# Nanobody substitutions against a Mesorhizobium cyclic nucleotide-binding domain

The target is a cyclic nucleotide-binding domain-containing protein from an unclassified Mesorhizobium.

Target sequence, possibly one domain of the protein: MAFGGANDRNDLPRLARIDPPLFDLLFSGCKVERYAAGQHLFVQEDPADRIYGVMSGTVEISIYSPGGQKLVANIELSRSLVGEIGALDGRPRTATAICLTDCDLASVSRTQLFDRIEKIHLWHAP

Starting nanobody, numbered sequentially along the chain: QVQLVETGGGLVQPGGSLRLSCTASGFTLSIVYMTWYRQAPGKQRELVAVIAVGNGATNYTDSVRGRFTISRDNTKNMVYLQMNSLKPEDTAVYYCNVNNTQSWGQGTQVTVSS

The predicted pose of the binder on its target:
């Protein structure tokens, strides 16, 4: 479940669905890096390899049309995943991500993510 | 294969309303956001509206804000665009998309004309 509280009952499950132990497991041992307000995490159409976890701060997710028109799709808060679309299936970034505030972010590569997902599955199995 | 089917377009007078529907199928990963685009002849495709699946947040391009409403039905993988107070400049082919994929449907024509 996305980090938006209990009221997300109608949402389909997704990889970013996070209870506290799962988010921590995905980013356990990862270096936390500071990004300044206004700094881009990635730009739409860039190659996607890394998935980010928001430790603190807020991140704007925006979509751009071919003519450069911008539409903010979402605002991600702490304990949210950013950039999972595209990274999981090897496609380019589908949106642009910018820090709205100073942010502390952890990240994993696609390879690290798949390895950690495997550990999460084993960790939750009886 | 992601497949997108848009319906509900038509001819309407200025000030009128239409409701567009989109069915999405064939995706292998979770849908994170759904969008409506439109394209008038000779122009580039432009953004109209977006809805975030996780928290239901919506946003609109300025030209349609207050007149159009995007919504979805999780049980049927459908997204809708309610278009009210239609203007001639809303005339276009309307397309939906999920997760900004490269797959596009045929779109649905909306024509606003007196």
């Amino acid at each position: 479940m996305a980090f938006g509280g209990a009221n997300d009952r109608n949402d389909l499950p997704r990889l970013a669905r996070i209870d506290p132990p799962l988010f921590d497991l995905l980013f356990s041992g990862c270096k936390v890096e500071r990004y300044a307000a206004g700094q881009h995490l990635f730009v739409q159409e860039d190659p996607a390899d890394r998935i980010y976890g928001v430790m603190s701060g807020t991140v704007e997710i925006s979509i751009y049309s071919p003519g450069g028109q911008k539409l903010v799709a979402n605002i991600e808060l702490s304990r949210s995943l950013v950039g999972e679309i595209g990274a999981l299936d090897g496609r380019p970034r589908t949106a642009t991500a910018i820090c709205l505030t100073d942010c502390d972010l952890a990240s994993v590569s696609r390879t690290q993510l798949f390895d950690r997902i495997e550990k999460i599955h084993l960790w939750h199995a009886p | 294969q992601v497949q997108l089917v848009e319906t509900g377009g038509g001819l309407v007078q200025p000030g009128g309303s239409l409701r567009l529907s989109c069915t999405a199928s064939g995706f292998t990963l979770s849908i994170v956001y759904m969008t409506w685009y439109r394209q008038a002849p000779g122009k580039q495709r432009e953004l109209v509206a977006v809805i975030a699946v996780g928290n239901g947040a919506t946003n609109y391009t300025d030209s349609v804000r207050g007149r159009f409403t995007i919504s979805r039905d999780n049980t049927k993988n459908m997204v809708y665009l309610q278009m009210n107070s239609l203007k001639p400049e809303d005339t276009a082919v309307y397309y939906c998309n999920v997760n900004n994929t490269q797959s596009w449907g045929q779109g649905t024509q909306v024509t606003v004309s007196s």

All structures and binding effects described here are computed predictions, and none has been measured.

## Round 1

Q: The binder's V32, in CDR1, rests against I85 in a target loop. What does V32I do?

A: The design ranks higher, and V32I is carried forward. The binder settles a little differently, with I32 keeping target I85 and also reaching P13 and E84. The extra carbon probably fills space that valine leaves open.

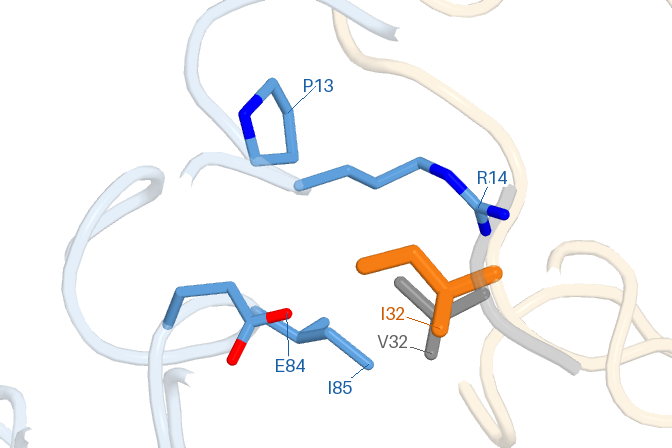
V32I with target P13, R14, E84 and I85, showing the old side chain in gray, the new one in orange and target residues in blue. Each close-up shows one of several predicted models, with close polar atoms joined by dashes; only those that persist from model to model count as bonds in the text.

## Round 2

Q: The binder's V53, in CDR2, has no lasting contact with the target. How does V53D fare?

A: It ranks lower and is dropped. D53 finds no partner either, yet the binder docks in a different way. The contacts do not explain why.

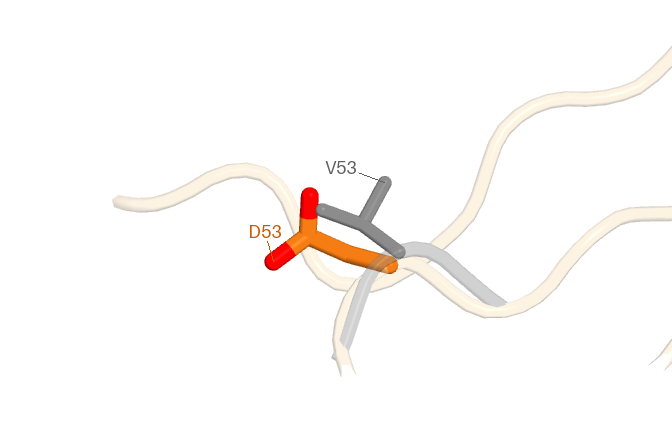
V53D, with the old binder overlaid on the new pose and no target residue near enough to draw.

## Round 3

Q: The binder's Y33 lies against target I61, A73 and I85, while A52 touches target N74 and N55 hydrogen-bonds to it. What follows from Y33R, A52V and N55D together?

A: The variant ranks far worse than the best design so far and has no reliable predicted placement. An aromatic contact and the CDR2 residues facing target N74 change at once, so no single substitution can be blamed.

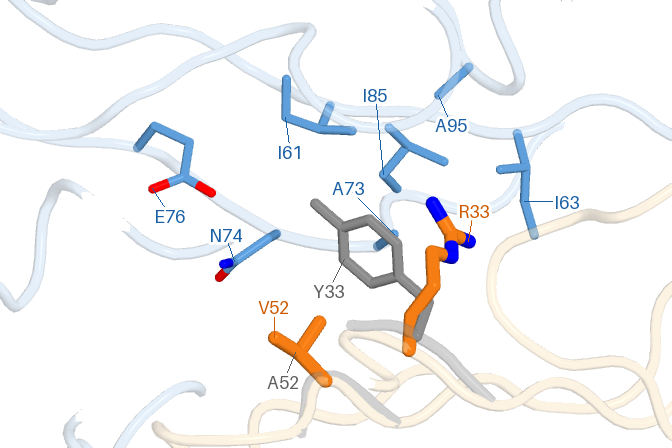
Y33R and A52V overlaid on the earlier pose, with target I61, I63, A73, N74 and I85.

## Round 4

Q: The binder's V53 still lacks a regular partner on the target. What happens with V53Y?

A: The design ranks about the same, and valine stays. The binder moves somewhat, but the ring makes no persistent contact, which may be why its bulk matters little.

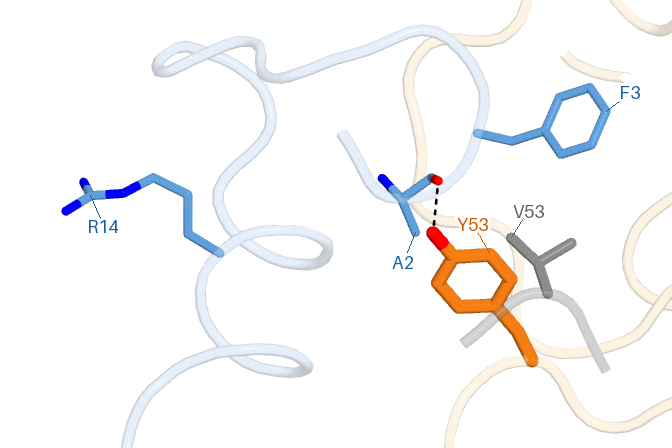
V53Y with target A2, F3 and R14.

## Round 5

Q: The binder's L29 touches target L88 and D89, I32 meets target P13, E84 and I85, and T101 makes no consistent contact. How do L29G, I32K and T101Q fare?

A: Together they rank far lower, and the complex cannot be modelled with confidence. Removing one nonpolar CDR1 side chain and putting a charge in place of another could weaken packing, though the effects are not separated.

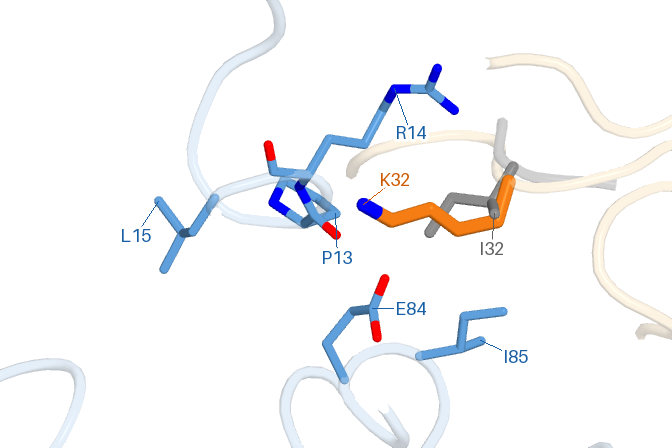
I32K overlaid on the earlier pose, with target P13, R14, L15, E84 and I85.

## Round 6

Q: The binder's Y33 sits against target I61, A73 and I85. What does Y33R do alone?

A: It ranks better and joins V32I in the best design so far. The binder adjusts its position, and R33 trades the ring's packing for a hydrogen bond to T94 in a target loop. A long, flexible donor may suit this spot, where a hydroxyl borders nonpolar residues. The result also suggests that the CDR2 changes, or the combination, cause the drop in round 3.

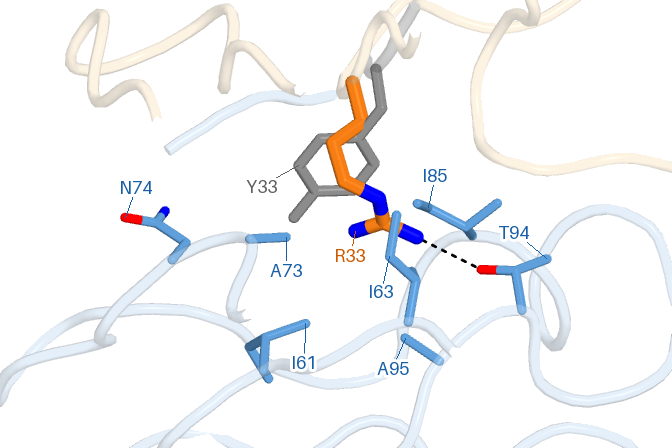
Y33R with target I61, I63, A73, I85 and T94.

## Round 7

Q: The binder's I32 now touches target A2, E84 and I85, N55 hydrogen-bonds to target N74, and N99 in CDR3 leans on target I85. What comes of I32T, N55I and N99G?

A: This set ranks far worse, leaving the binding arrangement uncertain. Isoleucine cannot make the side-chain hydrogen bond of N55, and the other substitutions shrink residues that cover target I85. Any of these losses could matter.

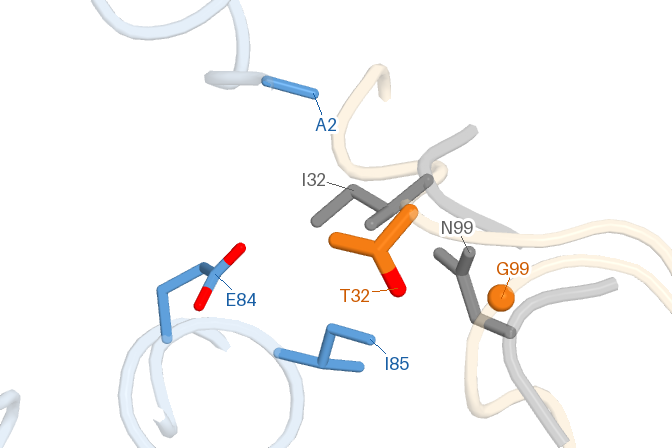
I32T and N99G overlaid on the earlier pose, with target A2, E84 and I85.

## Round 8

Q: The binder's L29 contacts target L88 and D89, N55 bonds to target N74, and Q102 grazes target E45. How do L29V, N55Q and Q102L fare?

A: The variant ranks far lower, with no dependable model of the complex. L29V and N55Q keep their chemistry but alter their reach, so side-chain length may matter. Q102L could also contribute.

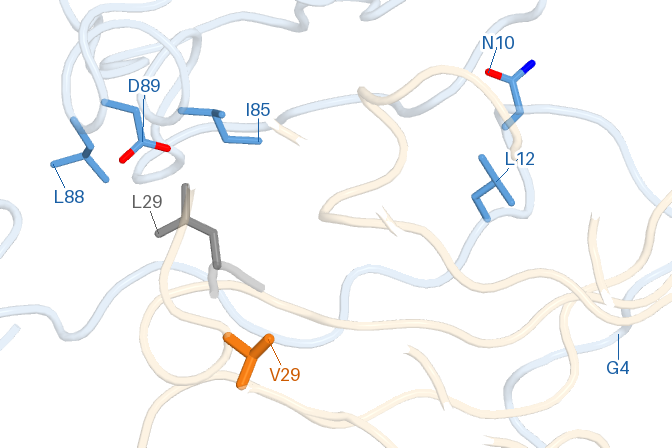
L29V with target L12, I85, L88 and D89.

## Round 9

Q: The binder's S30 touches target F3, A52 touches target N74, and G54 has no stable contact. What is the effect of S30P, A52L and G54N?

A: They rank far worse as a group. In a displaced pose, P30 loses target F3, L52 meets target A73 and N74, and N54 reaches target L12. The binder's N55 also loses its hydrogen bond to target N74. Leucine may push CDR2 off that strand, although adding proline and removing glycine could reshape the loops too.

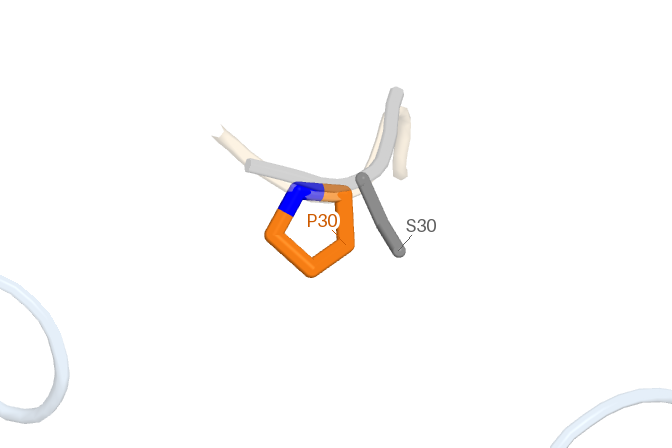
S30P, with the old binder overlaid on the new pose and no target residue within drawing range.

## Round 10

Q: The binder's S30 lies beside F3, near the target's N-terminus. What does S30Q do?

A: The design ranks level with the best design so far, which keeps serine. Q30 gives up target F3 and only brushes I85, suggesting that serine's contact contributes little.

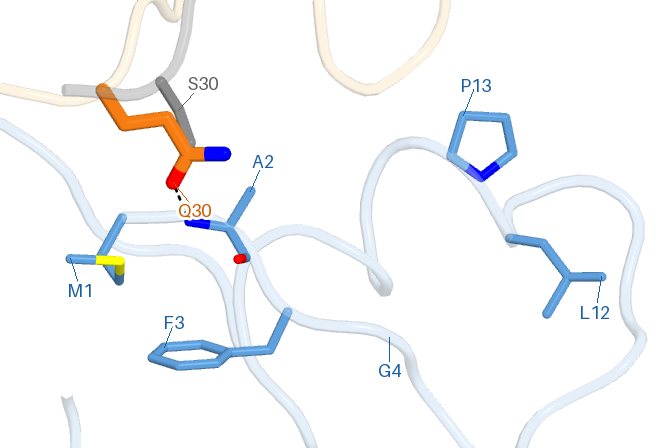
S30Q with target A2, F3, G4, L12 and P13.

## Round 11

Q: In CDR2, the binder's V50 covers target L71 and A73, while A52 and N55 meet target N74. How do V50S, A52I and N55R fare?

A: The result ranks far lower, and no trustworthy docking emerges. All of these residues face the same target strand. Lost nonpolar contact at 50 and added bulk at 52 and 55 are each plausible causes.

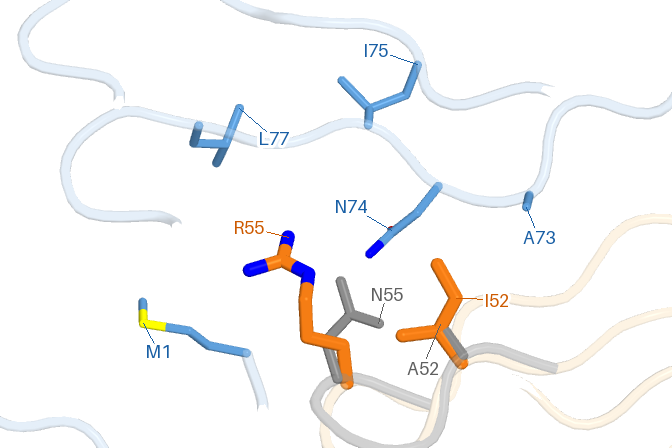
N55R and A52I overlaid on the earlier pose, with target A73, N74, I75 and L77.

## Round 12

Q: The binder's L29 touches target L88 and D89, T35 skims target I63, and N99 contacts target I85. What follows from L29H, T35E and N99Y?

A: The combination ranks far worse, and its position on the target is unresolved. A charge near target I63 or a large ring near I85 might fit poorly, but neither is tested apart from L29H.

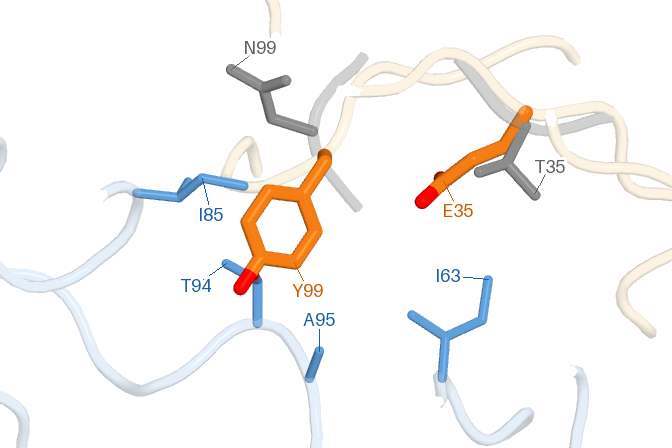
N99Y and T35E overlaid on the earlier pose, with target I63, I85, T94 and A95.

## Round 13

Q: The binder's A52 sits against N74 on a target strand. What does A52V do alone?

A: It ranks lower, so alanine stays. V52 still touches target N74 but gains no new partner, and the binder moves. The space seems to fit a methyl group better than a branched side chain.

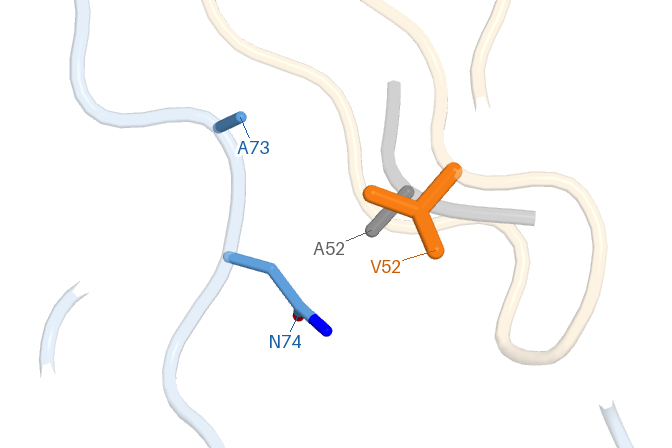
A52V with target A73 and N74.

## Round 14

Q: The binder's N99 rests on target I85. How does N99S fare?

A: The design ranks worse, and asparagine is kept. S99 touches target T94 instead, and the interface rearranges. The binder's R33 gains a salt bridge to target E84, while its N100 leaves target I63 for P66 and a hydrogen bond to the Y64 backbone. However, binder I32 loses target I85, and binder N55 loses its bond to target N74. N99 may help hold the arrangement that supports those contacts.

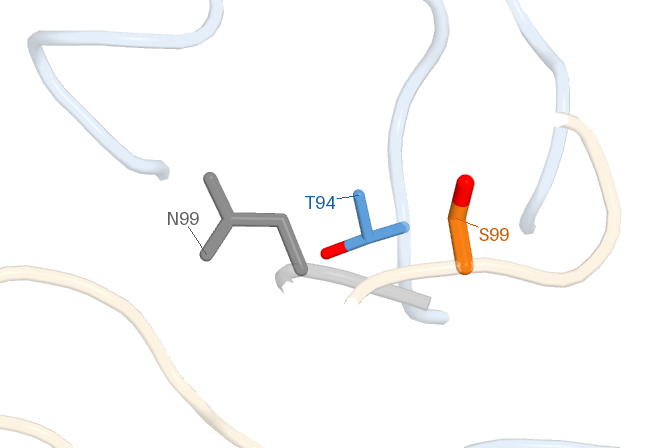
N99S with target T94, the old binder overlaid on the new pose.

## Round 15

Q: The binder's S30 touches target F3, N99 meets target I85, and Q102 lightly contacts target E45. What comes of S30W, N99V and Q102Y?

A: They rank far lower, with no convincing placement of the binder. Given round 14, losing N99 is a reasonable suspect, though either new aromatic ring could also crowd the interface.

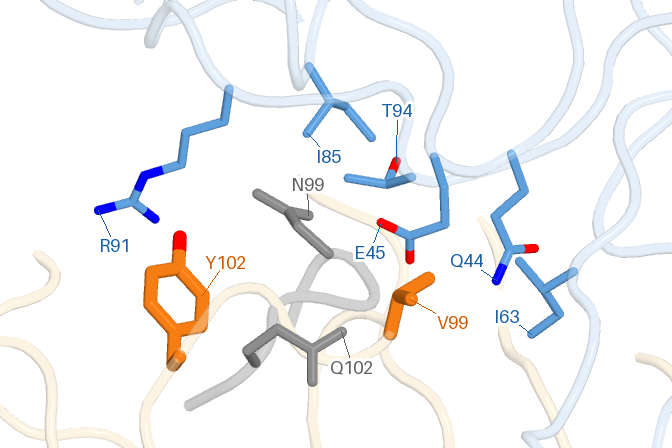
N99V and Q102Y overlaid on the earlier pose, with target E45, I63, I85, R91 and T94.

## Round 16

Q: The binder's T28 and G54 make no sustained contact, and N55 hydrogen-bonds to target N74. How do T28N, G54T and N55T fare?

A: This variant ranks far worse. The binder is repositioned, with N28 grazing target R9, T54 finding no partner and T55 keeping the bond to target N74. The contacts do not account for the drop, though CDR2 may need glycine's backbone freedom at 54.

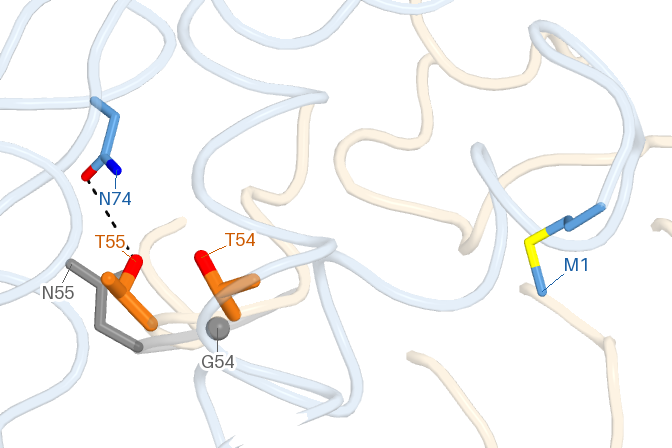
N55T and G54T with target M1 and N74.

## Round 17

Q: The binder's N99 sits next to the nonpolar target residue I85. What does N99F do?

A: On its own it ranks far lower, and the prediction settles on no reliable complex. A nonpolar neighbor evidently does not guarantee room for a ring. Since serine also ranks lower, the position may need both asparagine's size and its amide.

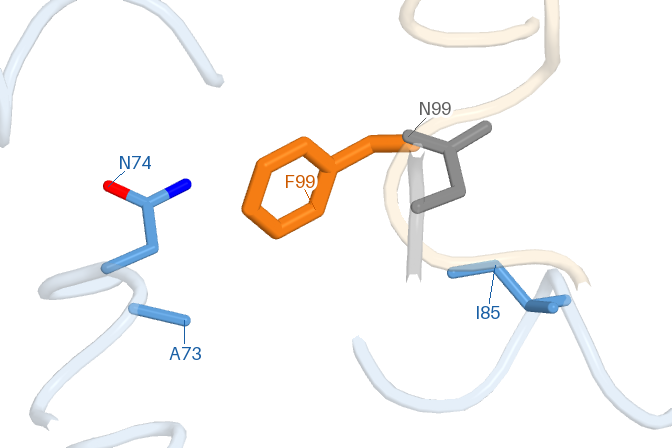
N99F with target A73, N74 and I85.

## Round 18

Q: The binder's A52 presents a methyl group to target N74. What happens with A52S?

A: The design ranks far worse. S52 keeps target N74 and adds a hydrogen bond to the backbone of target A73, but the binder adopts another orientation. Taken with A52V, this suggests that the site favors a side chain that is both small and nonpolar.

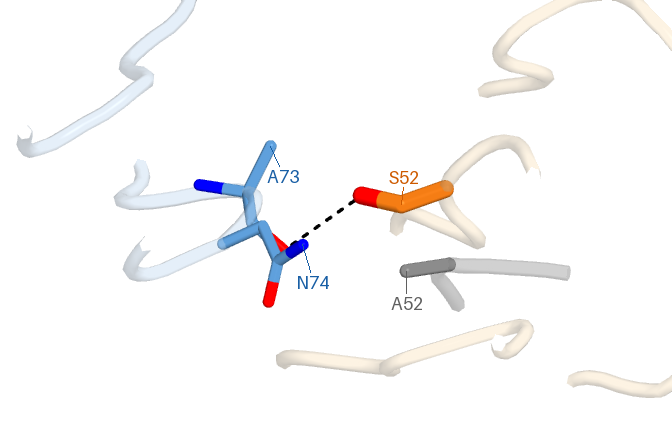
A52S with target A73 and N74.

## Round 19

Q: The binder's S30 touches target F3, I31 has no regular contact, and A57 just reaches target N74. How do S30L, I31T and A57Y fare?

A: Together they rank higher, and all are kept. With some movement of the binder, L30 lies against target F3 and L15, T31 meets target G4, and Y57 stretches along target V72, A73, N74 and I75. Leucine suits its nonpolar partners and tyrosine covers more of the strand, but their separate contributions and that of threonine are unknown.

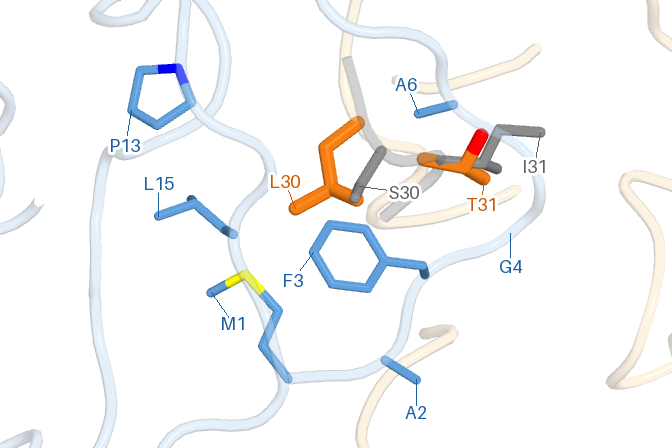
S30L and I31T with target F3, G4, A6, P13 and L15.

## What this target wants from a binder

The best design overall carries S30L, I31T, V32I, Y33R and A57Y. It ranks far higher than the starting nanobody, and its interface is predicted with confidence.

Final sequence: QVQLVETGGGLVQPGGSLRLSCTASGFTLLTIRMTWYRQAPGKQRELVAVIAVGNGYTNYTDSVRGRFTISRDNTKNMVYLQMNSLKPEDTAVYYCNVNNTQSWGQGTQVTVSS

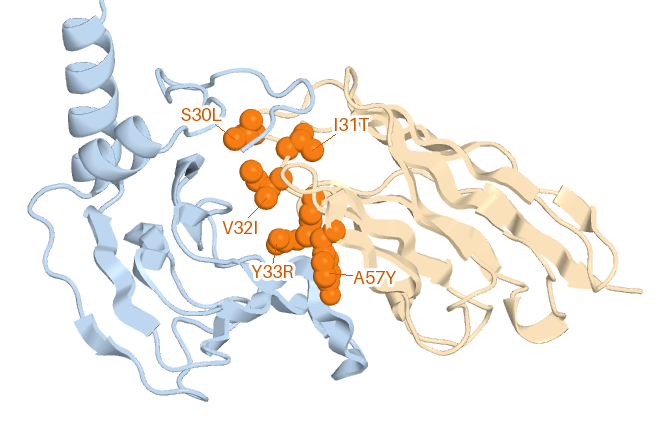
The whole final complex, with the target in pale blue, the binder in pale orange and side chains that differ from the start as orange spheres.

The predictions favor close coverage of the target's strands. The binder's L47 and V50 supply nonpolar contact around target I63, L71 and A73, while binder N55, N59 and T61 hydrogen-bond to target N74, the V72 backbone and Q69, respectively. Alanine is preferred at binder position 52, and Y57 extends the contact along this surface. L47, N59 and T61 are never varied, and N55 changes only in combinations, so their importance is inferred mainly from their contacts.

At the target's loops, the predictions favor binder I32 and N99 beside target I85, with binder R33 and N100 hydrogen-bonding to target T94. Near the target's N-terminus, the favored design places nonpolar L30 against target F3 and L15, and small T31 and framework N77 against target G4.

The predictions argue against valine or serine at binder position 52, serine or phenylalanine at 99, and aspartate at 53. Every combination that replaces binder L29, G54 or N55 also ranks far lower, though none isolates those positions. A new hydrogen bond or salt bridge is not enough to improve predicted binding here, and is best judged by whether the surrounding contacts survive.